A binder at this site has to cover a sheet of greasy side chains while also meeting the charged groups and exposed backbone around it. The target is a stress-response A/B barrel domain-containing protein from Pezizomycotina, possibly just one domain of it, and the starting binder is a helical miniprotein of 76 residues.

Target: MEIHLIVLLQFKPETSPTVQHDVAAGFKALKENCIHPGTQKPYILSMKGVSIEGAQNGISHAFVSSFASFEDRDYFVKSDPAHIELVQNAKGYLDKVLVIDFTNGVLIKKL

Starting binder: SEEEEKKEAFKYALYVLSKVSDDPETGLRLGVGAAQNLGMSKDEVREVLEEAEKEADSENYEYYVKLMLEYLEENS

Predicted complex (target, then binder):
Amino acid sequence: MEIHLIVLLQFKPETSPTVQHDVAAGFKALKENCIHPGTQKPYILSMKGVSIEGAQNGISHAFVSSFASFEDRDYFVKSDPAHIELVQNAKGYLDKVLVIDFTNGVLIKKL
Amino acid sequence: SEEEEKKEAFKYALYVLSKVSDDPETGLRLGVGAAQNLGMSKDEVREVLEEAEKEADSENYEYYVKLMLEYLEENS
Repeated sequence: MEIHLIVLLQFKPETSPTVQHDVAAGFKALKENCIHPGTQKPYILSMKGVSIEGAQNGISHAFVSSFASFEDRDYFVKSDPAHIELVQNAKGYLDKVLVIDFTNGVLIKKL
Repeated sequence: SEEEEKKEAFKYALYVLSKVSDDPETGLRLGVGAAQNLGMSKDEVREVLEEAEKEADSENYEYYVKLMLEYLEENS
């Protein structure tokens, strides 16, 4: 079972492209920088970034991450110091953050 | 409204998943998972997919939306 997290970012209008790029790079780097305190190893299974151009709502960036367990997802969200630091550094440049979390869908149709 | 918020979230998820999925079956499982987690009815899912199909501005996104519609129709 994999747990997925989609994070959608809307930057403030005055946020420069350089700052936007640096924040995006920071999210991608979380795959390497988020370390589980028990195993001392990276625990994010994947982290993929998407630029969204032409979005009417001003959402410009998305990141899709996956985790092996709800415990790992909860640690990421609530406790991971690399994630917390990234959010603290990015917070002043953002107008909106949307988060969607889910598990894989069950494709049960068998004829 | 809560219904409109769910639909908006699902529409964003469809776009993002069309971009990041490694293959069509993976994309389908993720899209179905997102709809299920948002608690969307079959009618709500169809409505969003039909709107997304009309608005699609790329072949990749259009293909993904049609794949989701095909799955939905086959599981009616």

The binder's first helix lies across the target's strands, and its second runs along the target's C-terminal stretch from D101 to L107. Every structure and every effect on binding here is computed, not measured. Mutations are always in the binder, and each candidate is compared with the baseline, the best design so far.

K19M underperforms in silico. Methionine rests on the target's V50 just as lysine does, and binder N75 picks up target I108, so the contacts offer no explanation for the drop.

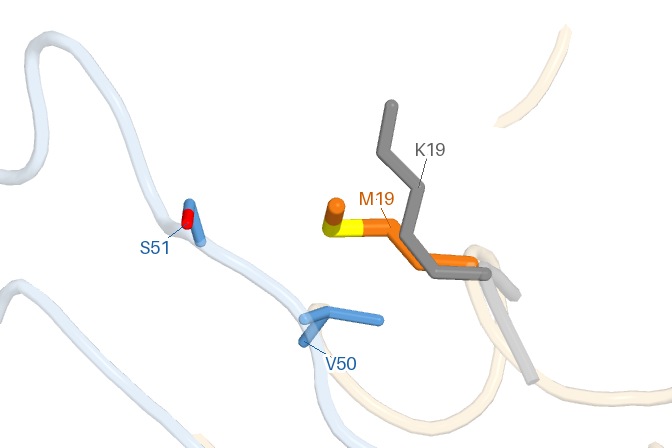
K19M beside target V50 and S51, with the old side chain in gray, the new one in orange and target residues in blue. The close-ups each come from a single predicted structure, whose polar contacts are dashed; only those that persist from model to model count as bonds in the text.

A9G+A13I brings a large predicted loss. Binder A9 sits on target I100 and A13 grazes I6 and I100, but the mutant has no reliable pose. Glycine may weaken the helix, or isoleucine may crowd the sheet.

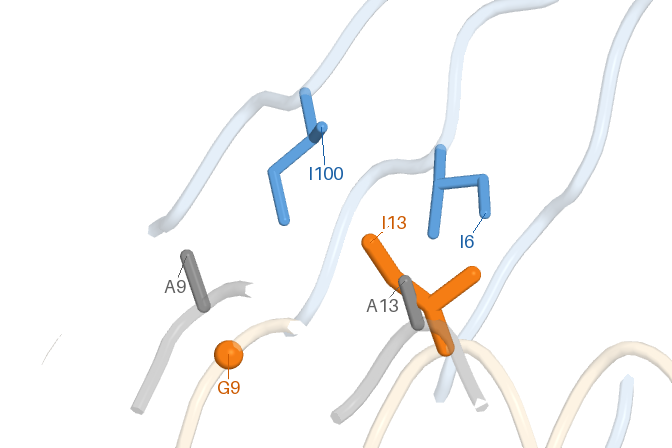
A9G+A13I with target I6 and I100.

K19L underperforms badly in silico. Leucine keeps the contact with target V50, while binder V32 loses target L107. Since both nonpolar replacements fall short, lysine's charge may contribute something the contacts do not reveal.

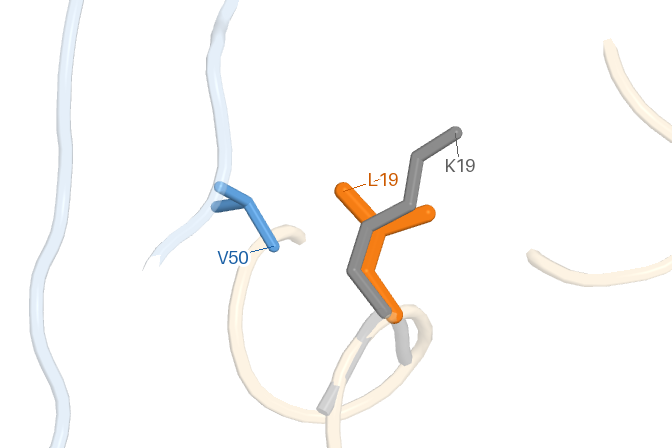
K19L with target V50.

L17V+R29I makes no real predicted difference. The shorter valine gives up target I6 and F102, and binder V16 moves from target A62 to I6. Isoleucine keeps arginine's backbone hydrogen bond to target G105 and its contact with L107, and adds N104. These changes may offset each other, and the baseline stays.

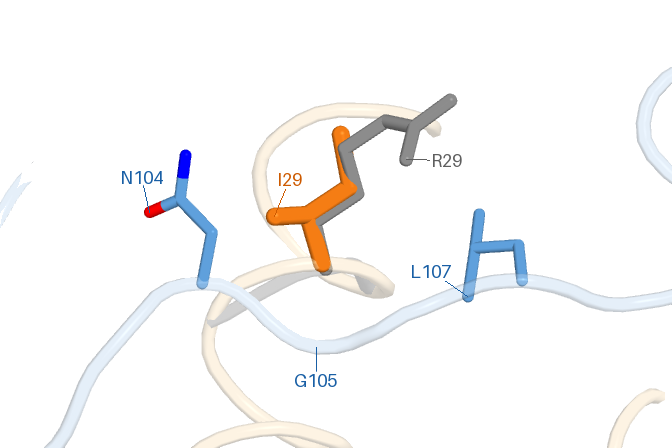
R29I with target N104, G105 and L107.

A13F+R29K gives a large predicted loss, and no credible pose emerges. Lysine is a mild substitute for arginine and could make the same backbone bond to target G105. I suspect the phenylalanine, placed where even alanine brushes target I6 and I100.

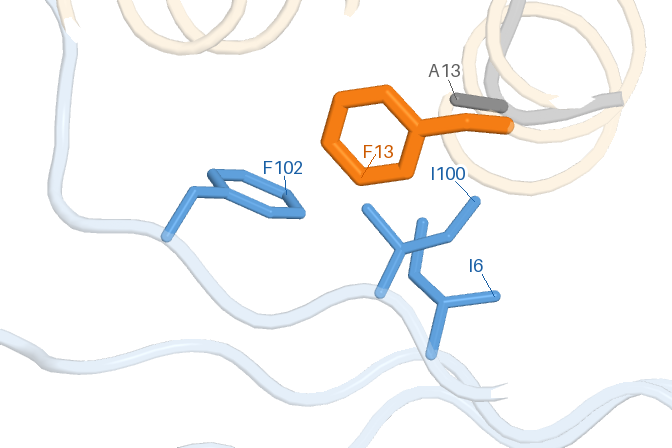
A13F laid onto the earlier design's pose, with target I6, I100 and F102.

E3R+A34V outperforms the starting design in silico and becomes the baseline. Position 3 has no stable target contact before or after. Valine, like alanine, sits on target F102, although binder L17 loses that ring. More nonpolar surface against F102 is a plausible cause, but the charge reversal at position 3 could also contribute.

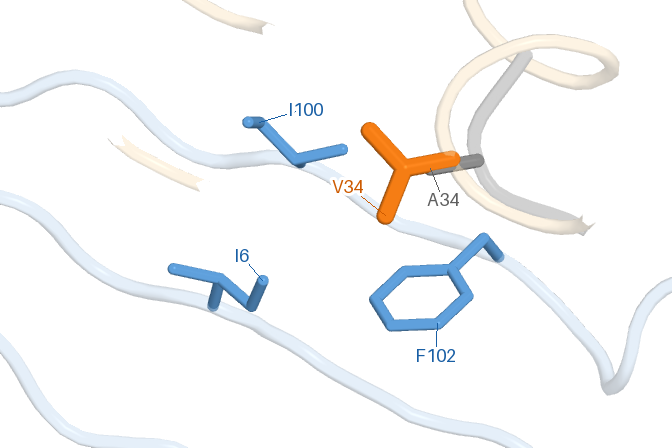
A34V with target I6, I100 and F102.

With V34K+Y71W, the predicted loss is large. Lysine still reaches target F102 but brings a charge to a nonpolar spot. Tryptophan loses tyrosine's contact with target L107 and its hydrogen bond to the I108 backbone. The pose shifts and binder R29 lets go of target G105; either mutation could be responsible.

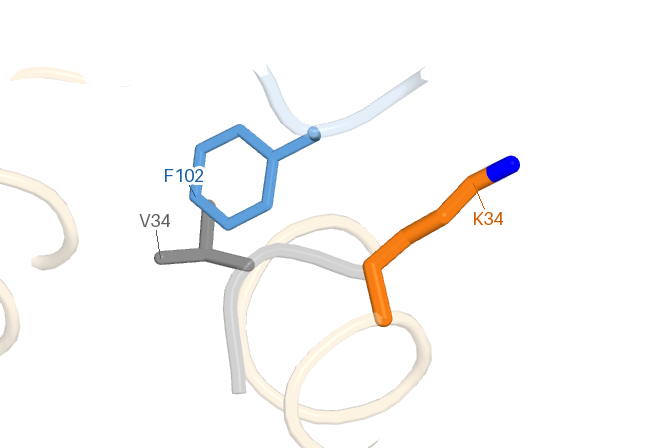
V34K with target F102, the old binder laid onto the new pose.

A9Y+Y12D+E74S falls far below the baseline in silico. Position 9 trades target I100 for L98, aspartate exchanges Y12's cover of target L8 and I59 for a hydrogen bond to N57, and position 74 loses a glancing contact with target K110. The binder shifts, breaking V20's backbone bond with target K48. Uncovering the greasy patch is probably part of the cost.

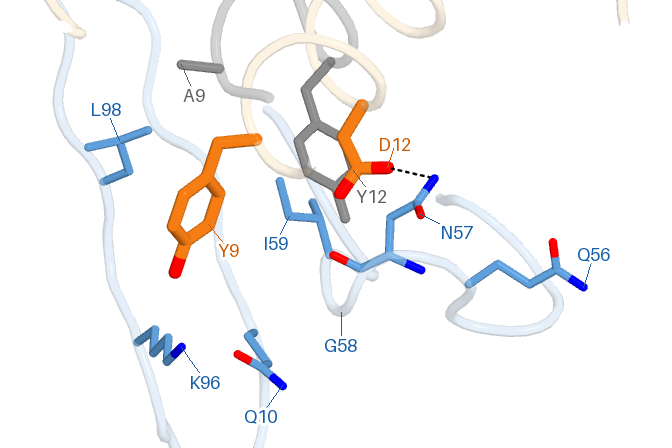
A9Y+Y12D with target residues including N57, I59 and L98.

N37S leaves the prediction essentially unchanged and is not kept. Serine preserves asparagine's hydrogen bond to the target's D101 backbone and its contact with F102, so either small polar side chain seems adequate.

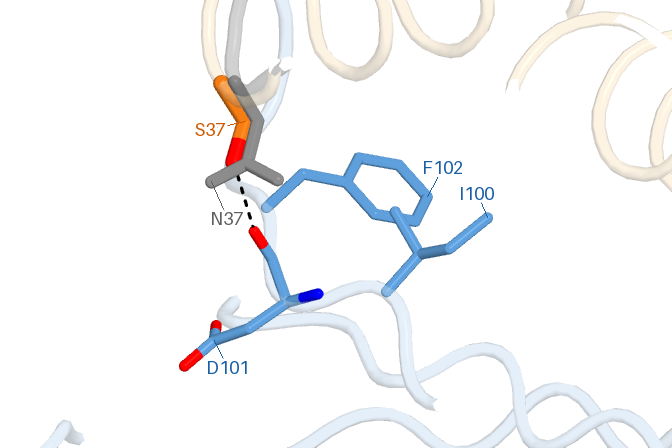
N37S with target I100, D101 and F102.

Y12E+S76W produces a large predicted loss. Glutamate keeps target L8 and hydrogen-bonds to N57 but loses I59, while position 76 stays clear of the target. As with aspartate, a carboxylate looks like a poor substitute for a ring over nonpolar side chains, though neither is tested alone.

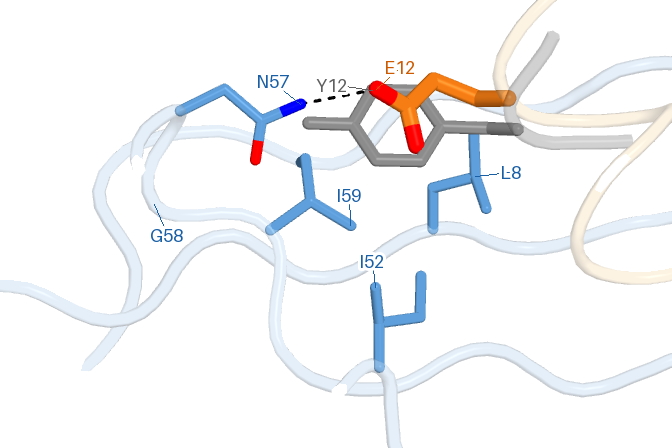
Y12E with target L8, I52, N57, G58 and I59.

E8M performs about level with the baseline in silico and is set aside. The glutamate's initial hydrogen bond to target N57 is no longer steady in this baseline, and methionine only grazes that residue, so little is at stake.

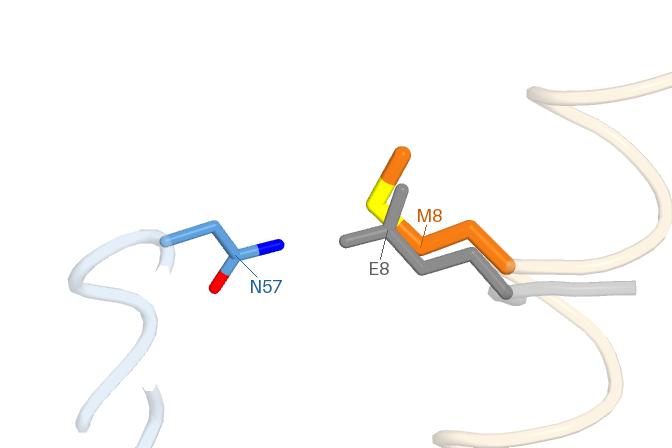
E8M with target N57.

V16D+Q36E is a large predicted loss, leaving no dependable pose. Binder V16 rests on target A62, amid the sheet's nonpolar residues, where burying an aspartate should be costly. Binder Q36 hydrogen-bonds to the target's V106 backbone, and glutamate cannot donate as the amide can. Both may matter.

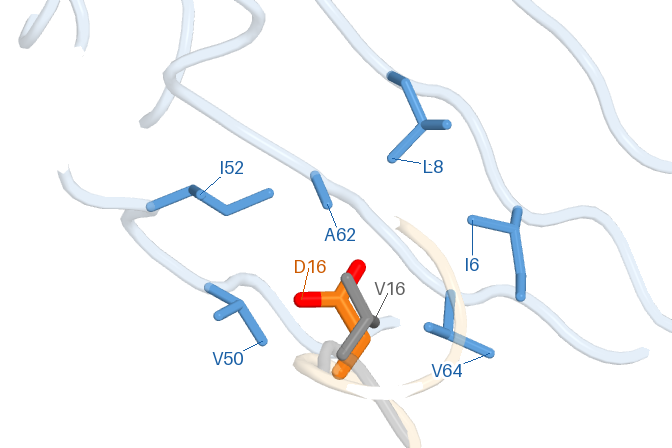
V16D laid onto the earlier design's pose, with target I6, L8, V50, I52, A62 and V64.

E8M+Y12I+N37S yields neither a predicted gain nor a loss, so the baseline stands. Methionine now reaches target L98, and serine keeps its bond to target D101. Isoleucine covers target L8 and I59 as tyrosine does, which suggests that position 12 needs nonpolar bulk more than aromaticity.

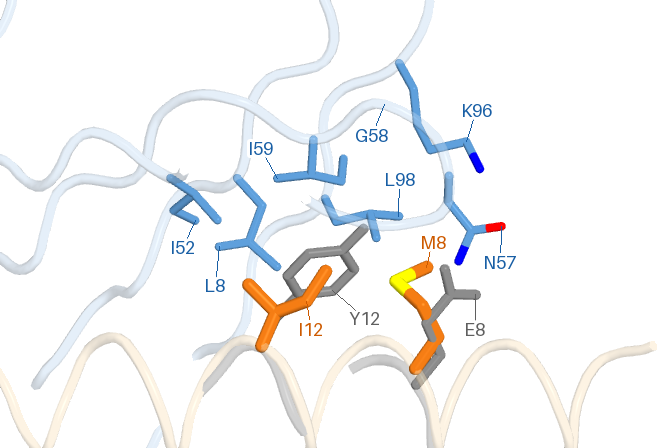
E8M+Y12I with target residues including L8, I59 and L98.

Y12F+V34N+Q36V underperforms by a wide margin in silico. Phenylalanine keeps target L8 and I59 and adds I52 and A55. Asparagine stays on target F102 and bonds to its backbone, while valine forfeits Q36's bond to target V106. The pose shifts, pulling binder Y15 and K19 off the sheet. The second-helix mutations are the likelier culprits, since position 12 keeps its nonpolar cover.

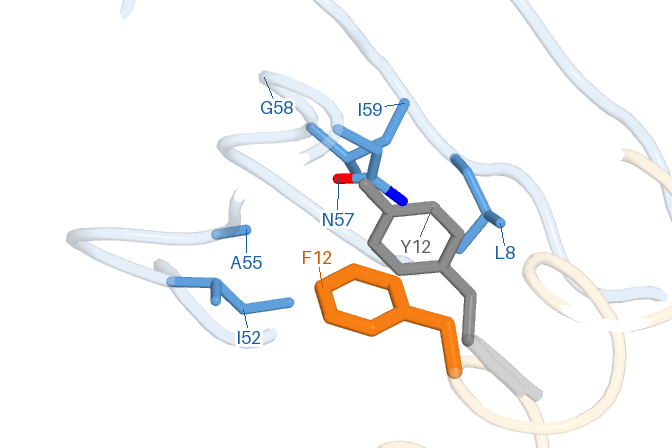
Y12F with target residues including L8, I52, A55 and I59.

G33Y+S76M leads to a large predicted loss. Position 76 again stays off the target. Binder G33 skims target F102 through G105; tyrosine packs against that stretch and L107 and bonds to the G105 backbone. However, binder R29 and V32 lose target G105, and L28 loses L107, as though the ring wedges the helix away.

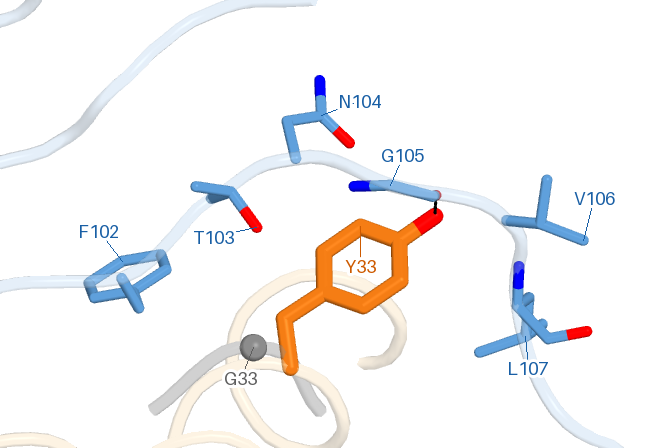
G33Y with target F102 through L107.

E8M+L30K+N37S outperforms the baseline in silico, and all three mutations carry forward. Methionine brushes target K96 and L98, and serine holds the bond to target D101. Lysine keeps leucine's contact with target F102 but drops H4, and binder V32 loses target L107. E8M and N37S are each neutral alone, which points to L30K or the combination, though the contacts do not show why.

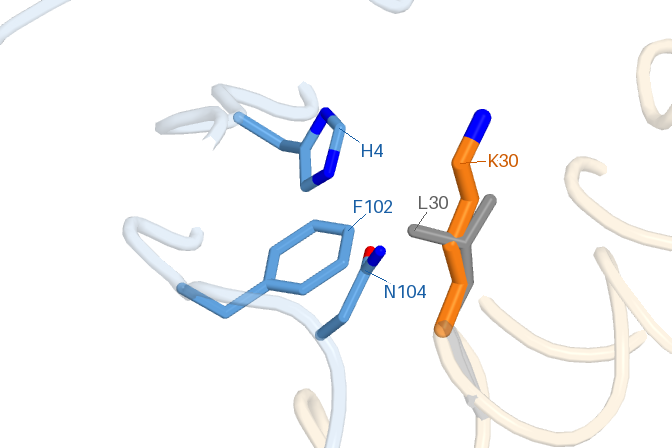
L30K with target H4, F102 and N104.

A9L delivers a predicted gain and is kept. Alanine only grazes target I100 in this baseline, whereas leucine packs against both L98 and I100, apparently filling spare nonpolar space. Binder Y12 also gains a hydrogen bond to target N57, and K30 reaches target H4.

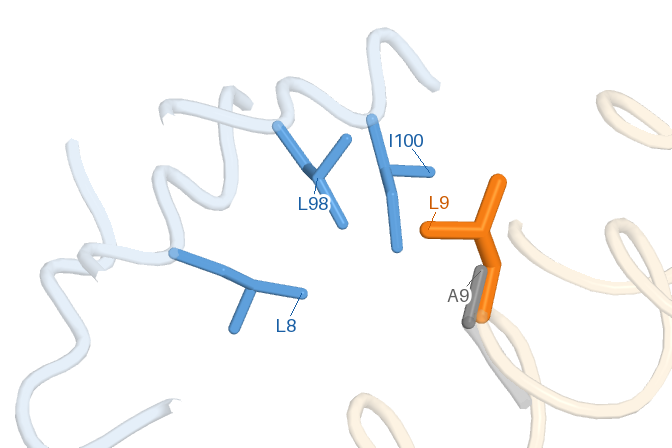
A9L with target L8, L98 and I100.

The best design overall is therefore E3R+E8M+A9L+L30K+A34V+N37S. It far outperforms the start in silico, and its interface is predicted with confidence.

Final binder: SEREEKKMLFKYALYVLSKVSDDPETGLRKGVGVAQSLGMSKDEVREVLEEAEKEADSENYEYYVKLMLEYLEENS

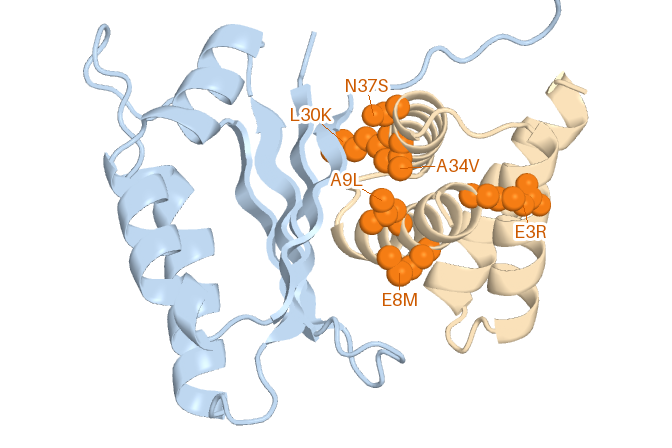
The final complex, with the target in pale blue, the binder in pale orange and side chains that differ from the start as orange spheres.

Against the target's sheet, the predictions favor a nonpolar first helix: leucine at binder position 9 for target L98 and I100, tyrosine or isoleucine at 12 for L8 and I59, and valine at 16 for A62. Binder Y15 and L17 extend that cover to target I52 and I6. Near the helix end, lysine is preferred at 19, while binder V20 and D22 hold target K48 through a backbone hydrogen bond and a salt bridge.

Along the target's C-terminal stretch, the favored designs place binder V34 and K30 on F102, a small polar residue at 37 on the D101 backbone, and L28 and Y71 on L107, with the backbone of position 29 bonded to G105. The warnings come mostly from combined mutations and are less certain, but the predictions argue against bulk at binder positions 13 and 33, acids at 12 and 16, polar side chains at 34, and replacing Q36 or Y71.